Researcher: What is the target, and where does the binder sit?

Modeller: It is an HSP20 family protein, a small heat shock protein from Clostridia. The site combines an exposed beta strand with neighbouring helices rich in hydrophobic residues. All structures and outcomes here come from computational prediction, not from experiment.

Researcher: The target sequence is: MTLLPKLWEEPFRLVSSIGNLLDNIDSEFGLWTGYGRTDIYEKDGKLYYEIELPGLKKEDIKARIEDNRLIVQGEIKRDVTINENNYLRMERRYGRFQKSFLLPEQVGEITDKDLEARFEDGVLKIALPLKESIRGKVIDIEIQ

The starting design, a 68-residue minibinder, is: QELSEEDRELLEELVRYFEKNYDNFFIFFFDYDDGYVFIFFYYDDDGDDYYELFYIKNGKLYPFLYRR

In silico complex, binder last:
């Protein structure tokens, strides 16, 4: 059963029936929500973002800071040299994405020299400067 | 595949709406029929996650009321 190609070939007729489109997308939705999982942590006066972006090369990724937001964009491209009729199964999700994070107020002034980013093993690691700790002072509470 | 000027303007308006209303969100989009499907993922402070789906074709926006 070739569910995805069938959906592509008939979507125009189904677009006029929004209910059918929602039913199909909802059944597959769990496969879409897992891209770009992100850990954010504070270490040594910096704020780090570690974003999982499997299947990309670093040149496929754009990251910028705009209007107090960290914005990360990319595109997961299908190999166009493979004819669609040759797929026995096509489950990978292809398309473009954008993740947007509002920067916490503790992020300091950002200059070109303060920004660090690298992409290794499918993980984008971005470091931003902090003017003060986000977690604040740790005060242990003694239980009596 | 490039978005037309009309479709790009609609996408930019959608992005500005989500930036105004949500601290963190994730957009995924892909070709669908003769247009584009956009899925916006976000969550509230109660830990529930949400998504909304939009279809853009020929300078028109078709909202899908989708919640999880």
């Amino acid at each position: 059963m070739t569910l995805l190609p069938k959906l592509w070939e008939e979507p125009f007729r189904l677009v006029s029936s929004i209910g059918n489109l929602l039913d199909n997308i909802d059944s597959e939705f769990g496969l879409w929500t897992g891209y770009g999982r992100t850990d954010i942590y504070e270490k040594d006066g910096k704020l780090y973002y570690e974003i999982e972006l499997p299947g990309l090369k670093k040149e496929d990724i754009k990251a910028r800071i705009e209007d107090n937001r960290l914005i990360v964009q990319g595109e997961i491209k299908r190999d166009v040299t493979i004819n669609e009729n040759n797929y026995l199964r096509m489950e990978r999700r292809y398309g473009r994405f954008q993740k947007s994070f509002l920067l916490p107020e503790q992020v300091g002034e950002i200059t070109d020299k303060d920004l660090e980013a690298r992409f290794e093993d499918g993980v984008l690691k971005i470091a931003l400067p902090l003017k003060e700790s986000i977690r604040g002072k740790v005060i242990d509470i003694e239980i009596q | 595949q490039e978005l037309s000027e009309e479709d790009r303007e609609l996408l930019e308006e959608l992005v500005r709406y989500f930036e105004k209303n949500y601290d963190n969100f994730f957009i995924f989009f892909f070709d669908y029929d003769d247009g584009y499907v956009f899925i916006f993922f976000y969550y509230d402070d109660d830990g529930d996650d949400y998504y909304e789906l939009f279809y853009i074709k020929n300078g028109k926006l078709y909202p899908f009321l989708y919640r999880r």

Each mutant is compared with the baseline, the best design so far. What does swapping the binder's Asn24 to Glu do?

Modeller: It is predicted to improve binding and becomes the baseline. Asn24, in the binder's first strand, lies against target Phe101 and hydrogen-bonds to the backbone of target Leu102. Glu gives up that bond, stays against Phe101 and forms a salt bridge with target Lys99. That charge pairing probably helps, though contacts also change elsewhere, including a new salt bridge between binder Asp31 and target Arg96.

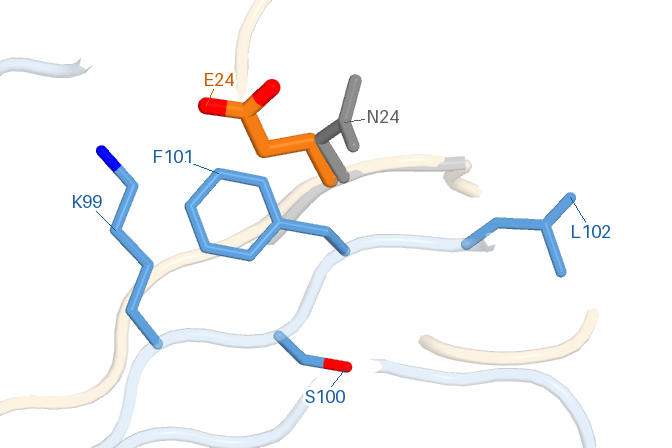
Asn24 to Glu, with the old side chain gray, the new one orange, and target Lys99, Phe101 and Leu102 blue. Here and below, any dashes link polar atoms that lie close in one sampled model; the text counts only contacts that most of the models share.

Researcher: What about Glu13 to Leu, Leu14 to Lys, Phe25 to Ile and Pro63 to Lys?

Modeller: Predicted affinity is essentially unchanged, so the baseline stays. Binder positions 13, 14 and 63 have little or no target contact to lose. Ile25 lacks the ring's packing against target Ser100 but preserves the backbone hydrogen bond, suggesting that strand pairing matters more there than the side chain.

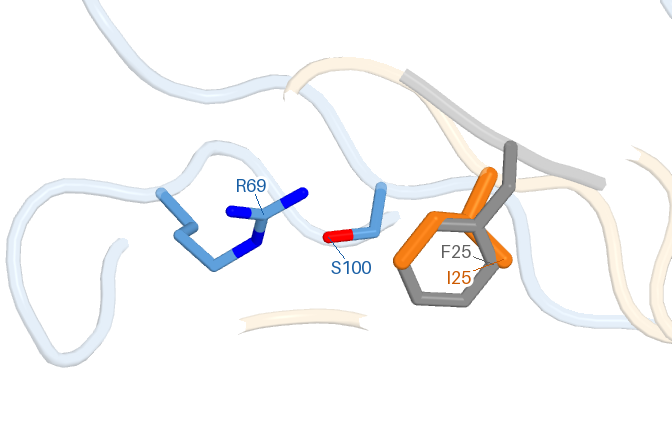
Phe25 to Ile, beside target Arg69 and Ser100.

Researcher: And Asp23 to Pro?

Modeller: Predicted affinity falls sharply. Asp23, in the loop entering the first strand, uses its backbone to hydrogen-bond with target Arg69 and Leu102. The mutant has no reliable bound arrangement, so it is only an inference that proline's rigid ring suits this loop poorly.

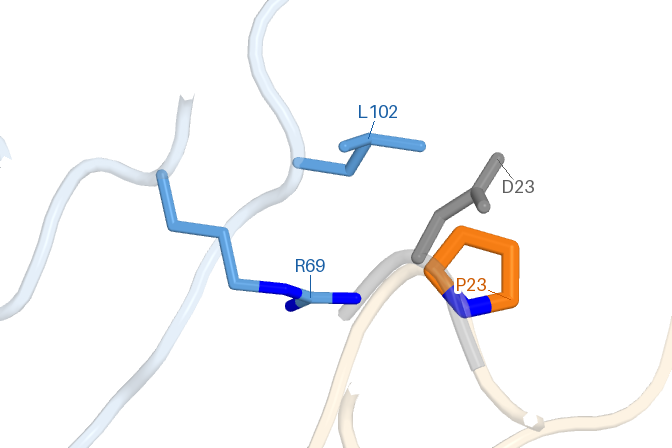
Asp23 to Pro, with target Arg69 and Leu102.

Researcher: How do Tyr17 to Arg and Glu19 to Asp fare together?

Modeller: This mutant is expected to be a weaker binder. In the binder's helix, Tyr17 hydrogen-bonds to the backbone of target Leu3, whereas Arg finds no lasting partner. Asp19 retains the contacts with target Arg69 and adds a salt bridge. Losing the tyrosine may outweigh that gain, but neither swap is seen alone.

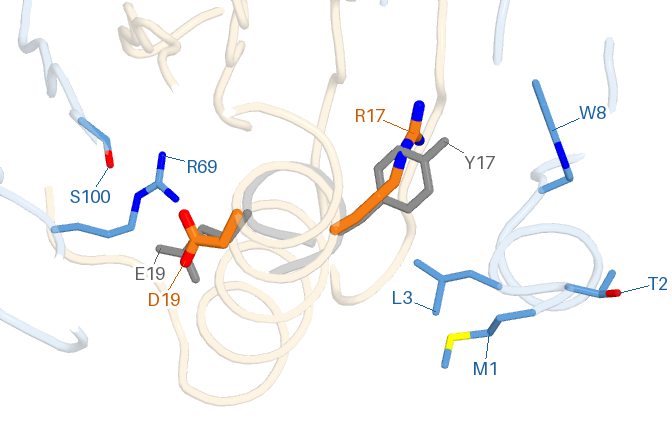
Tyr17 to Arg and Glu19 to Asp, near target Leu3 and Arg69.

Researcher: Suppose Glu13 goes to Gln, Glu24 to Gly, Phe64 to Met and Leu65 to Pro.

Modeller: That is predicted to impair binding severely, leaving the binder's placement uncertain. Gly24 cannot bridge to target Lys99, and Met64 replaces a ring resting on target Ile18 and Leu22. Binder Glu13 and Leu65 contribute little contact, but glycine and proline both tend to destabilize strands, so the fold may suffer too.

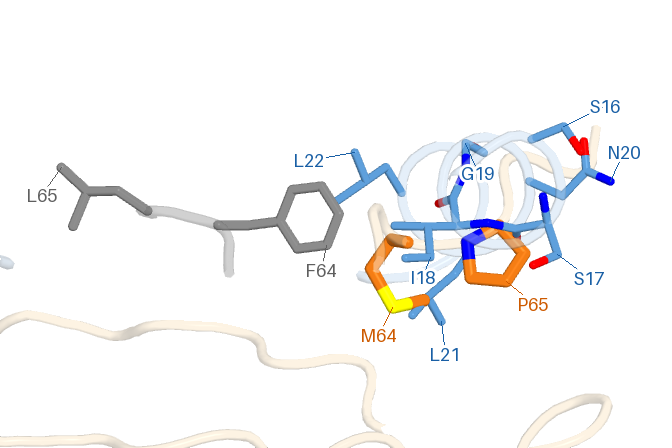
Phe64 to Met and Leu65 to Pro, overlaid on the earlier pose beside target Ile18, Leu21 and Leu22.

Researcher: What happens with Glu24 to Asp alone?

Modeller: Predicted affinity falls. Asp still touches target Phe101 and, like the original Asn, bonds to the backbone of target Leu102, but the salt bridge to Lys99 disappears and the binder shifts. Asp has the same charge and is one carbon shorter, so reach seems to matter.

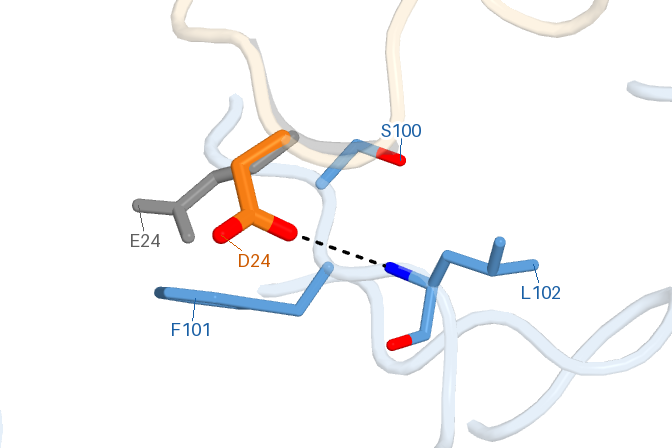
Glu24 to Asp near target Phe101 and Leu102, with the old binder overlaid on the new pose.

Researcher: And Glu52 to Asp?

Modeller: Predicted binding holds level, and the swap is not kept. Neither residue at this third-strand position consistently meets the target. A salt bridge appears between binder Lys60 and target Glu10, without evident benefit.

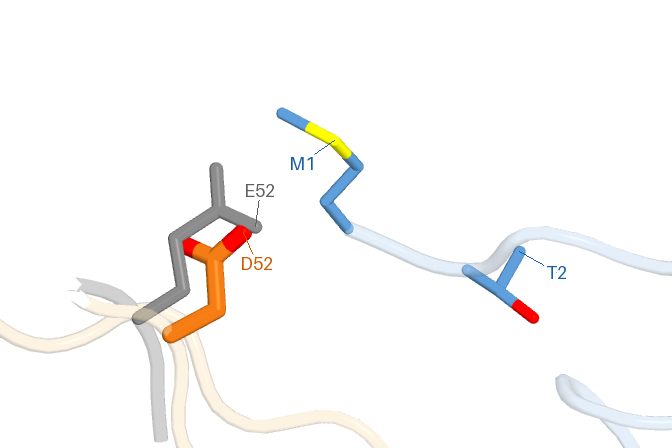
Glu52 to Asp, with target Met1 and Thr2.

Researcher: What of Glu24 to His, Ile27 to Val, Phe41 to Gln and Tyr62 to Phe?

Modeller: Together they are predicted to impair binding. His24 lacks the salt bridge to target Lys99, and polar Gln41, in the second strand, loses the ring's contacts with target Trp32 and Thr33. These are the likelier causes, since Val27 and Phe62 keep their respective target partners, Gln98 and Leu14.

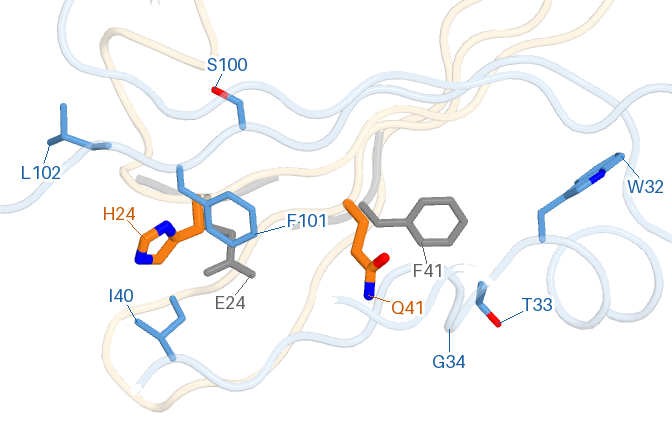
Glu24 to His and Phe41 to Gln, with target Trp32, Thr33 and Phe101.

Researcher: Take Glu24 to Val, Ile27 to Tyr, Phe29 to Trp and Lys60 to Phe.

Modeller: A much weaker binder is expected, with no trustworthy pose. Val24 removes the charge facing target Lys99, while positions 27 and 29 grow bulkier where the binder pairs with target Gln98 and Arg96. Binder Lys60 has no stable contact beforehand. The blame cannot be assigned to one swap.

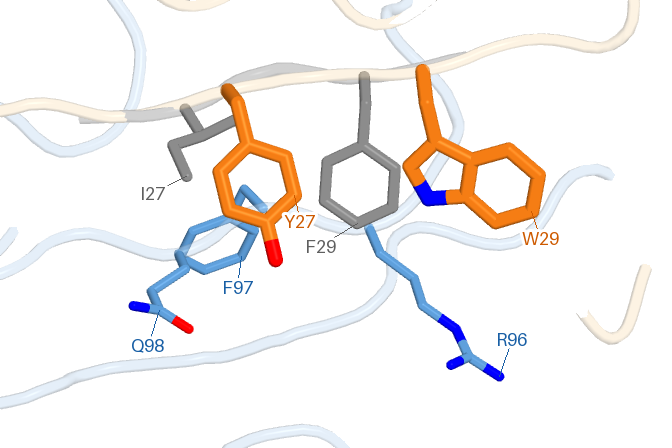
Phe29 to Trp and Ile27 to Tyr, with target Arg96, Phe97 and Gln98.

Researcher: What does Arg68 to Leu do?

Modeller: It leaves predicted affinity about where it is, so Arg stays. The binder's terminal residue loses its hydrogen bond and packing with target Thr33, and the pose shifts. That contact appears dispensable, perhaps because chain ends are often mobile.

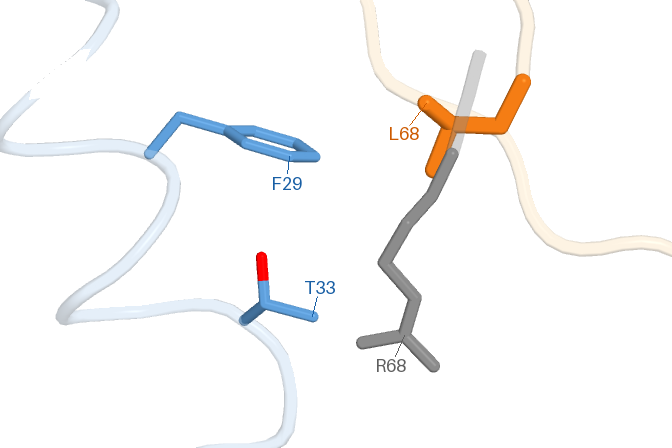
Arg68 to Leu, near target Phe29 and Thr33.

Researcher: And Leu61 to Trp?

Modeller: The swap is predicted to impair binding. Leu61, in the fourth strand, sits against target Trp8, while the replacement meets target Leu4 instead. The large indole may not fit where the leucine does.

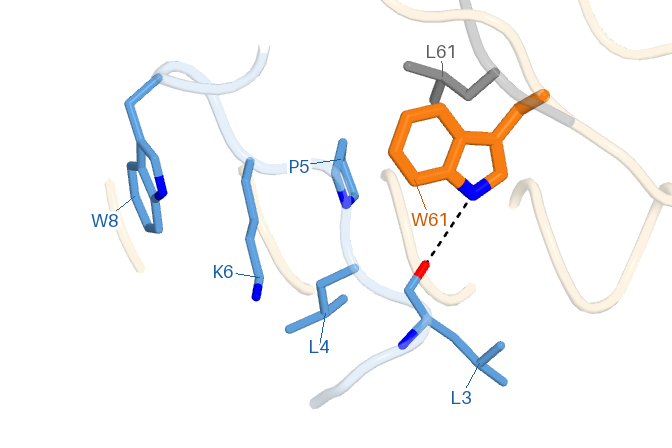
Leu61 to Trp, beside target Leu4 and Trp8.

Researcher: How about Phe26 to Leu, Phe29 to Trp, Phe30 to Tyr and Pro63 to Leu?

Modeller: Predicted affinity rises, and all four join Glu24 in the baseline. Leu26 lets go of target Trp32 but keeps Tyr35, Phe97 and Lys99. Trp29 extends its coverage from target Arg96 and Phe97 to Gln98. Tyr30 leaves target Phe29 and only grazes Leu21 and Arg96. Leu63 settles against target Trp8, which proline merely brushes. Broader packing and relief from a strand proline are both plausible, but cannot be separated.

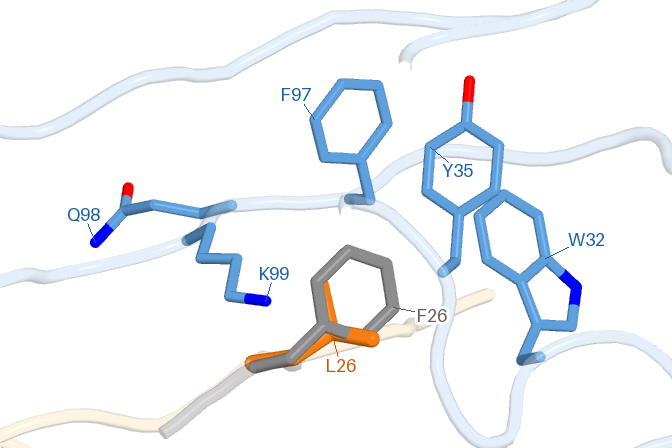
Phe26 to Leu, among target Trp32, Tyr35, Phe97 and Lys99.

Researcher: Consider Glu13 to Ser, Glu19 to Pro, Leu53 to Ala and Leu63 to Gln.

Modeller: Predicted affinity falls steeply. Pro19 loses target Arg69 and may disturb the binder's helix. Small Ala53 no longer reaches target Ile25, and polar Gln63 only skims Leu7 and Trp8 on the target. Position 13 has no persistent contact either way, so the other losses probably add up.

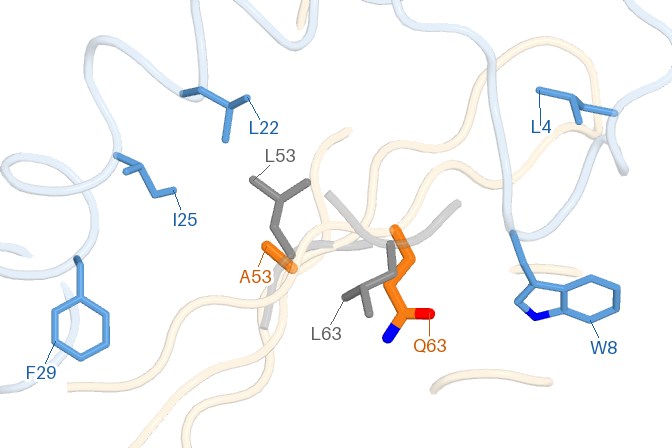
Leu63 to Gln and Leu53 to Ala, with target Trp8, Leu22 and Ile25.

Researcher: What about Glu24 to Asp, Ile27 to Pro, Tyr51 to Ser and Phe64 to Leu?

Modeller: This is expected to be a far weaker binder, and it cannot be placed with confidence. Ile27 pairs with the backbone of target Gln98, and proline, lacking an amide hydrogen, could disrupt that pairing. The other swaps also put contacts with target Lys99, Phe29 and Ile18 at risk.

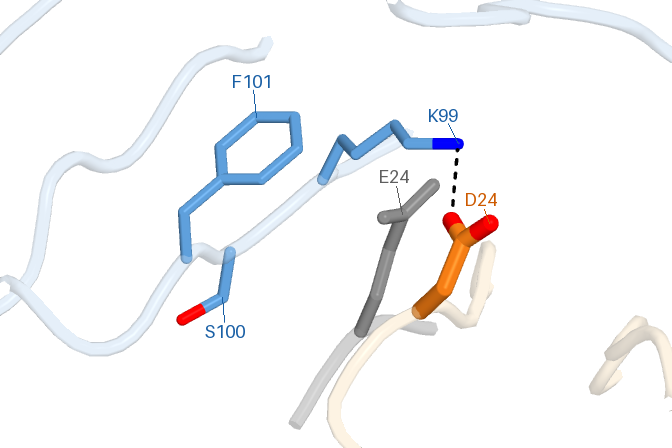
Glu24 to Asp, with target Lys99, Ser100 and Phe101.

Researcher: How does Asp23 to Pro behave on the present baseline?

Modeller: Again it is predicted to impair binding greatly. This time the backbone bonds to target Arg69 and Leu102 persist, as does the packing against Leu102, so the contacts do not explain the drop. Loop strain or the lost negative charge might.

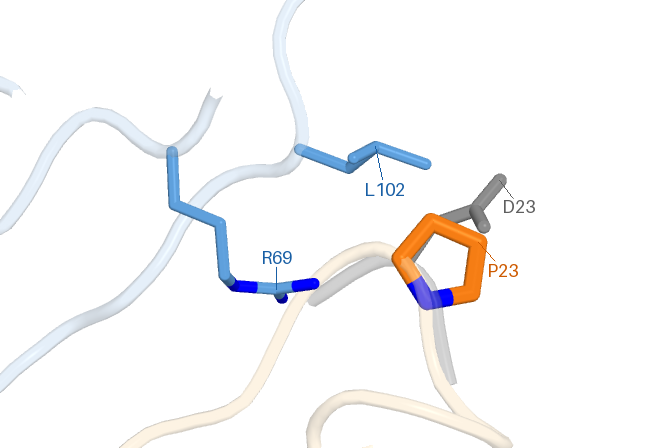
Asp23 to Pro, beside target Arg69 and Leu102.

Researcher: And Glu24 to Asp, Trp29 to Phe, Tyr30 to Phe and Tyr51 to Arg?

Modeller: The mutant is expected to be a weaker binder. Asp24 loses target Lys99, and the smaller ring at 29 loses target Gln98. Binder Phe30 gains packing against target Phe29 and Trp32, while Arg51 trades target Phe29 for hydrogen bonds to the backbone of Gly30 and Trp32. Asp24 probably contributes, given its effect alone.

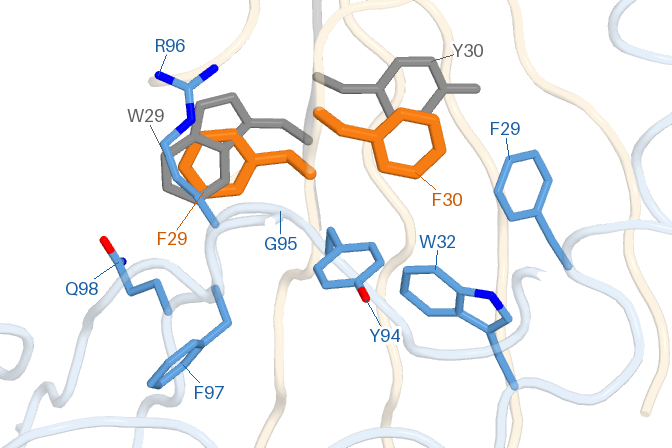
Trp29 to Phe and Tyr30 to Phe, with target Phe29, Trp32, Arg96 and Gln98.

Researcher: What comes of Phe28 to Val with Tyr51 to Lys?

Modeller: The pair is predicted to improve binding, and both enter the baseline. Val28, a good strand former, keeps target Trp32 and exchanges Gly95 for Phe97. Lys51 still leans on target Phe29, presumably through its hydrocarbon stem. Binder Leu53 gains that ring too, and binder Tyr55 and Leu63 gain target Leu21, although Asp31 loses its bridge to target Arg96. The sheet may sit more snugly, through either swap or both.

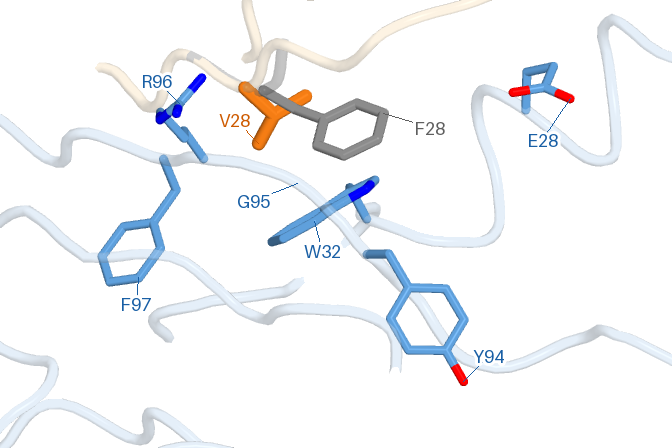
Phe28 to Val, near target Trp32, Gly95 and Phe97.

Researcher: And Asp23 to Ser with Tyr32 to Met?

Modeller: Predicted affinity falls. Ser23 preserves the contacts with target Arg69 and Leu102. Met32, in the first strand, loses tyrosine's hydrogen bond to the backbone of target Leu21 and lies against target Val15, Ser17 and Ile18 as the binder shifts. The missing hydroxyl may matter, but so may Asp23's charge.

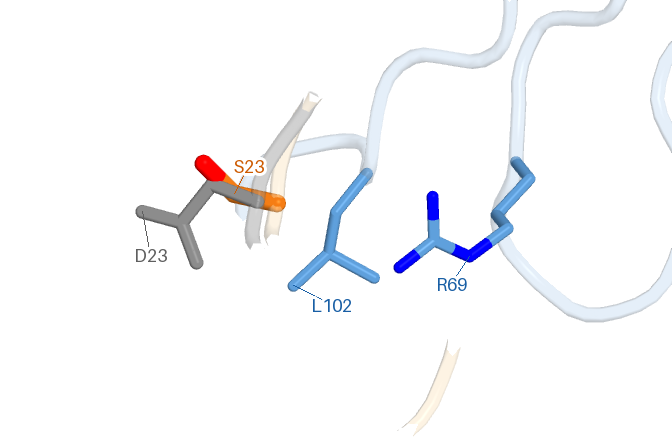
Asp23 to Ser near target Arg69 and Leu102, with the old binder overlaid on the new pose.

Researcher: What about Leu26 to Ile, Ile39 to Arg, Lys51 to Ile and Arg67 to Trp?

Modeller: They are predicted to impair binding substantially. Ile26 keeps the same partners, but Ile51 and Trp67 both lose target Phe29. Arg39, in the second strand, still touches that ring and adds hydrogen bonds to the target backbone at Ile25 and Phe29. Bringing a charge into this hydrophobic patch while thinning its cover may cost more than those bonds return.

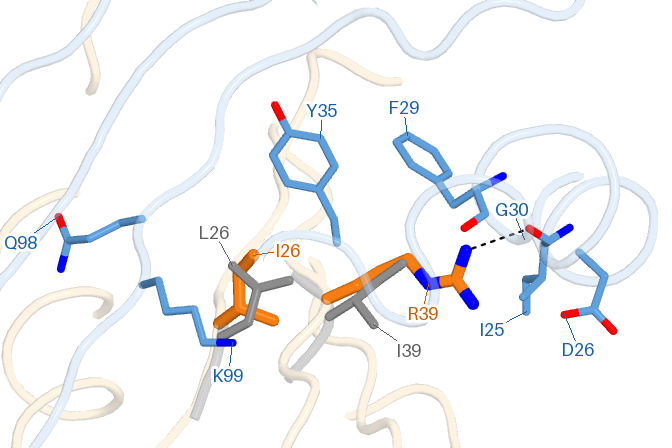
Leu26 to Ile and Ile39 to Arg, with target Ile25, Phe29, Tyr35 and Lys99.

Researcher: Which design comes out best overall?

Modeller: The one carrying Asn24 to Glu, Phe26 to Leu, Phe28 to Val, Phe29 to Trp, Phe30 to Tyr, Tyr51 to Lys and Pro63 to Leu. It is expected to be a much stronger binder than the start, with a confidently modelled interface.

Its sequence is: QELSEEDRELLEELVRYFEKNYDEFLIVWYDYDDGYVFIFFYYDDDGDDYKELFYIKNGKLYLFLYRR

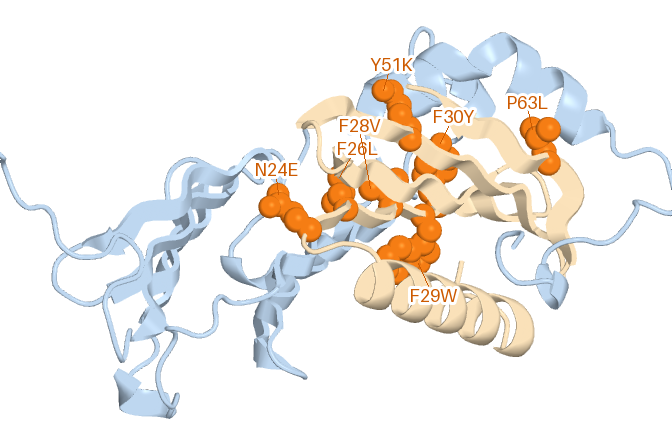
The whole final complex, with the target pale blue, the binder pale orange and side chains that differ from the start as orange spheres.

Researcher: So what does this target want from a binder?

Modeller: The predictions favor a strand whose backbone at binder positions 23, 25, 27 and 29 pairs with target Leu102, Ser100, Gln98 and Arg96. The clearest side-chain preference is Glu24, an acid long enough to reach target Lys99. Nearby, they favor keeping binder Asp23 and Tyr17.

They also favor hydrophobic cover: moderately sized Leu26 and Val28 against target Phe97, a broad Trp29 over target Arg96, and binder Ile39, Phe41, Leu53 and Leu63 against the helical surface around target Leu21, Ile25, Phe29 and Trp32. Binder Tyr32 adds a hydrogen bond there, and the long Lys51 and Arg67 add packing. Most of these preferences come from grouped swaps, so each is less certain.

The predictions argue against proline at 23 or within the helix and strands, a shorter or uncharged residue at 24, Trp at 61 and, more tentatively, small or polar replacements for the hydrophobic residues facing the target's helices.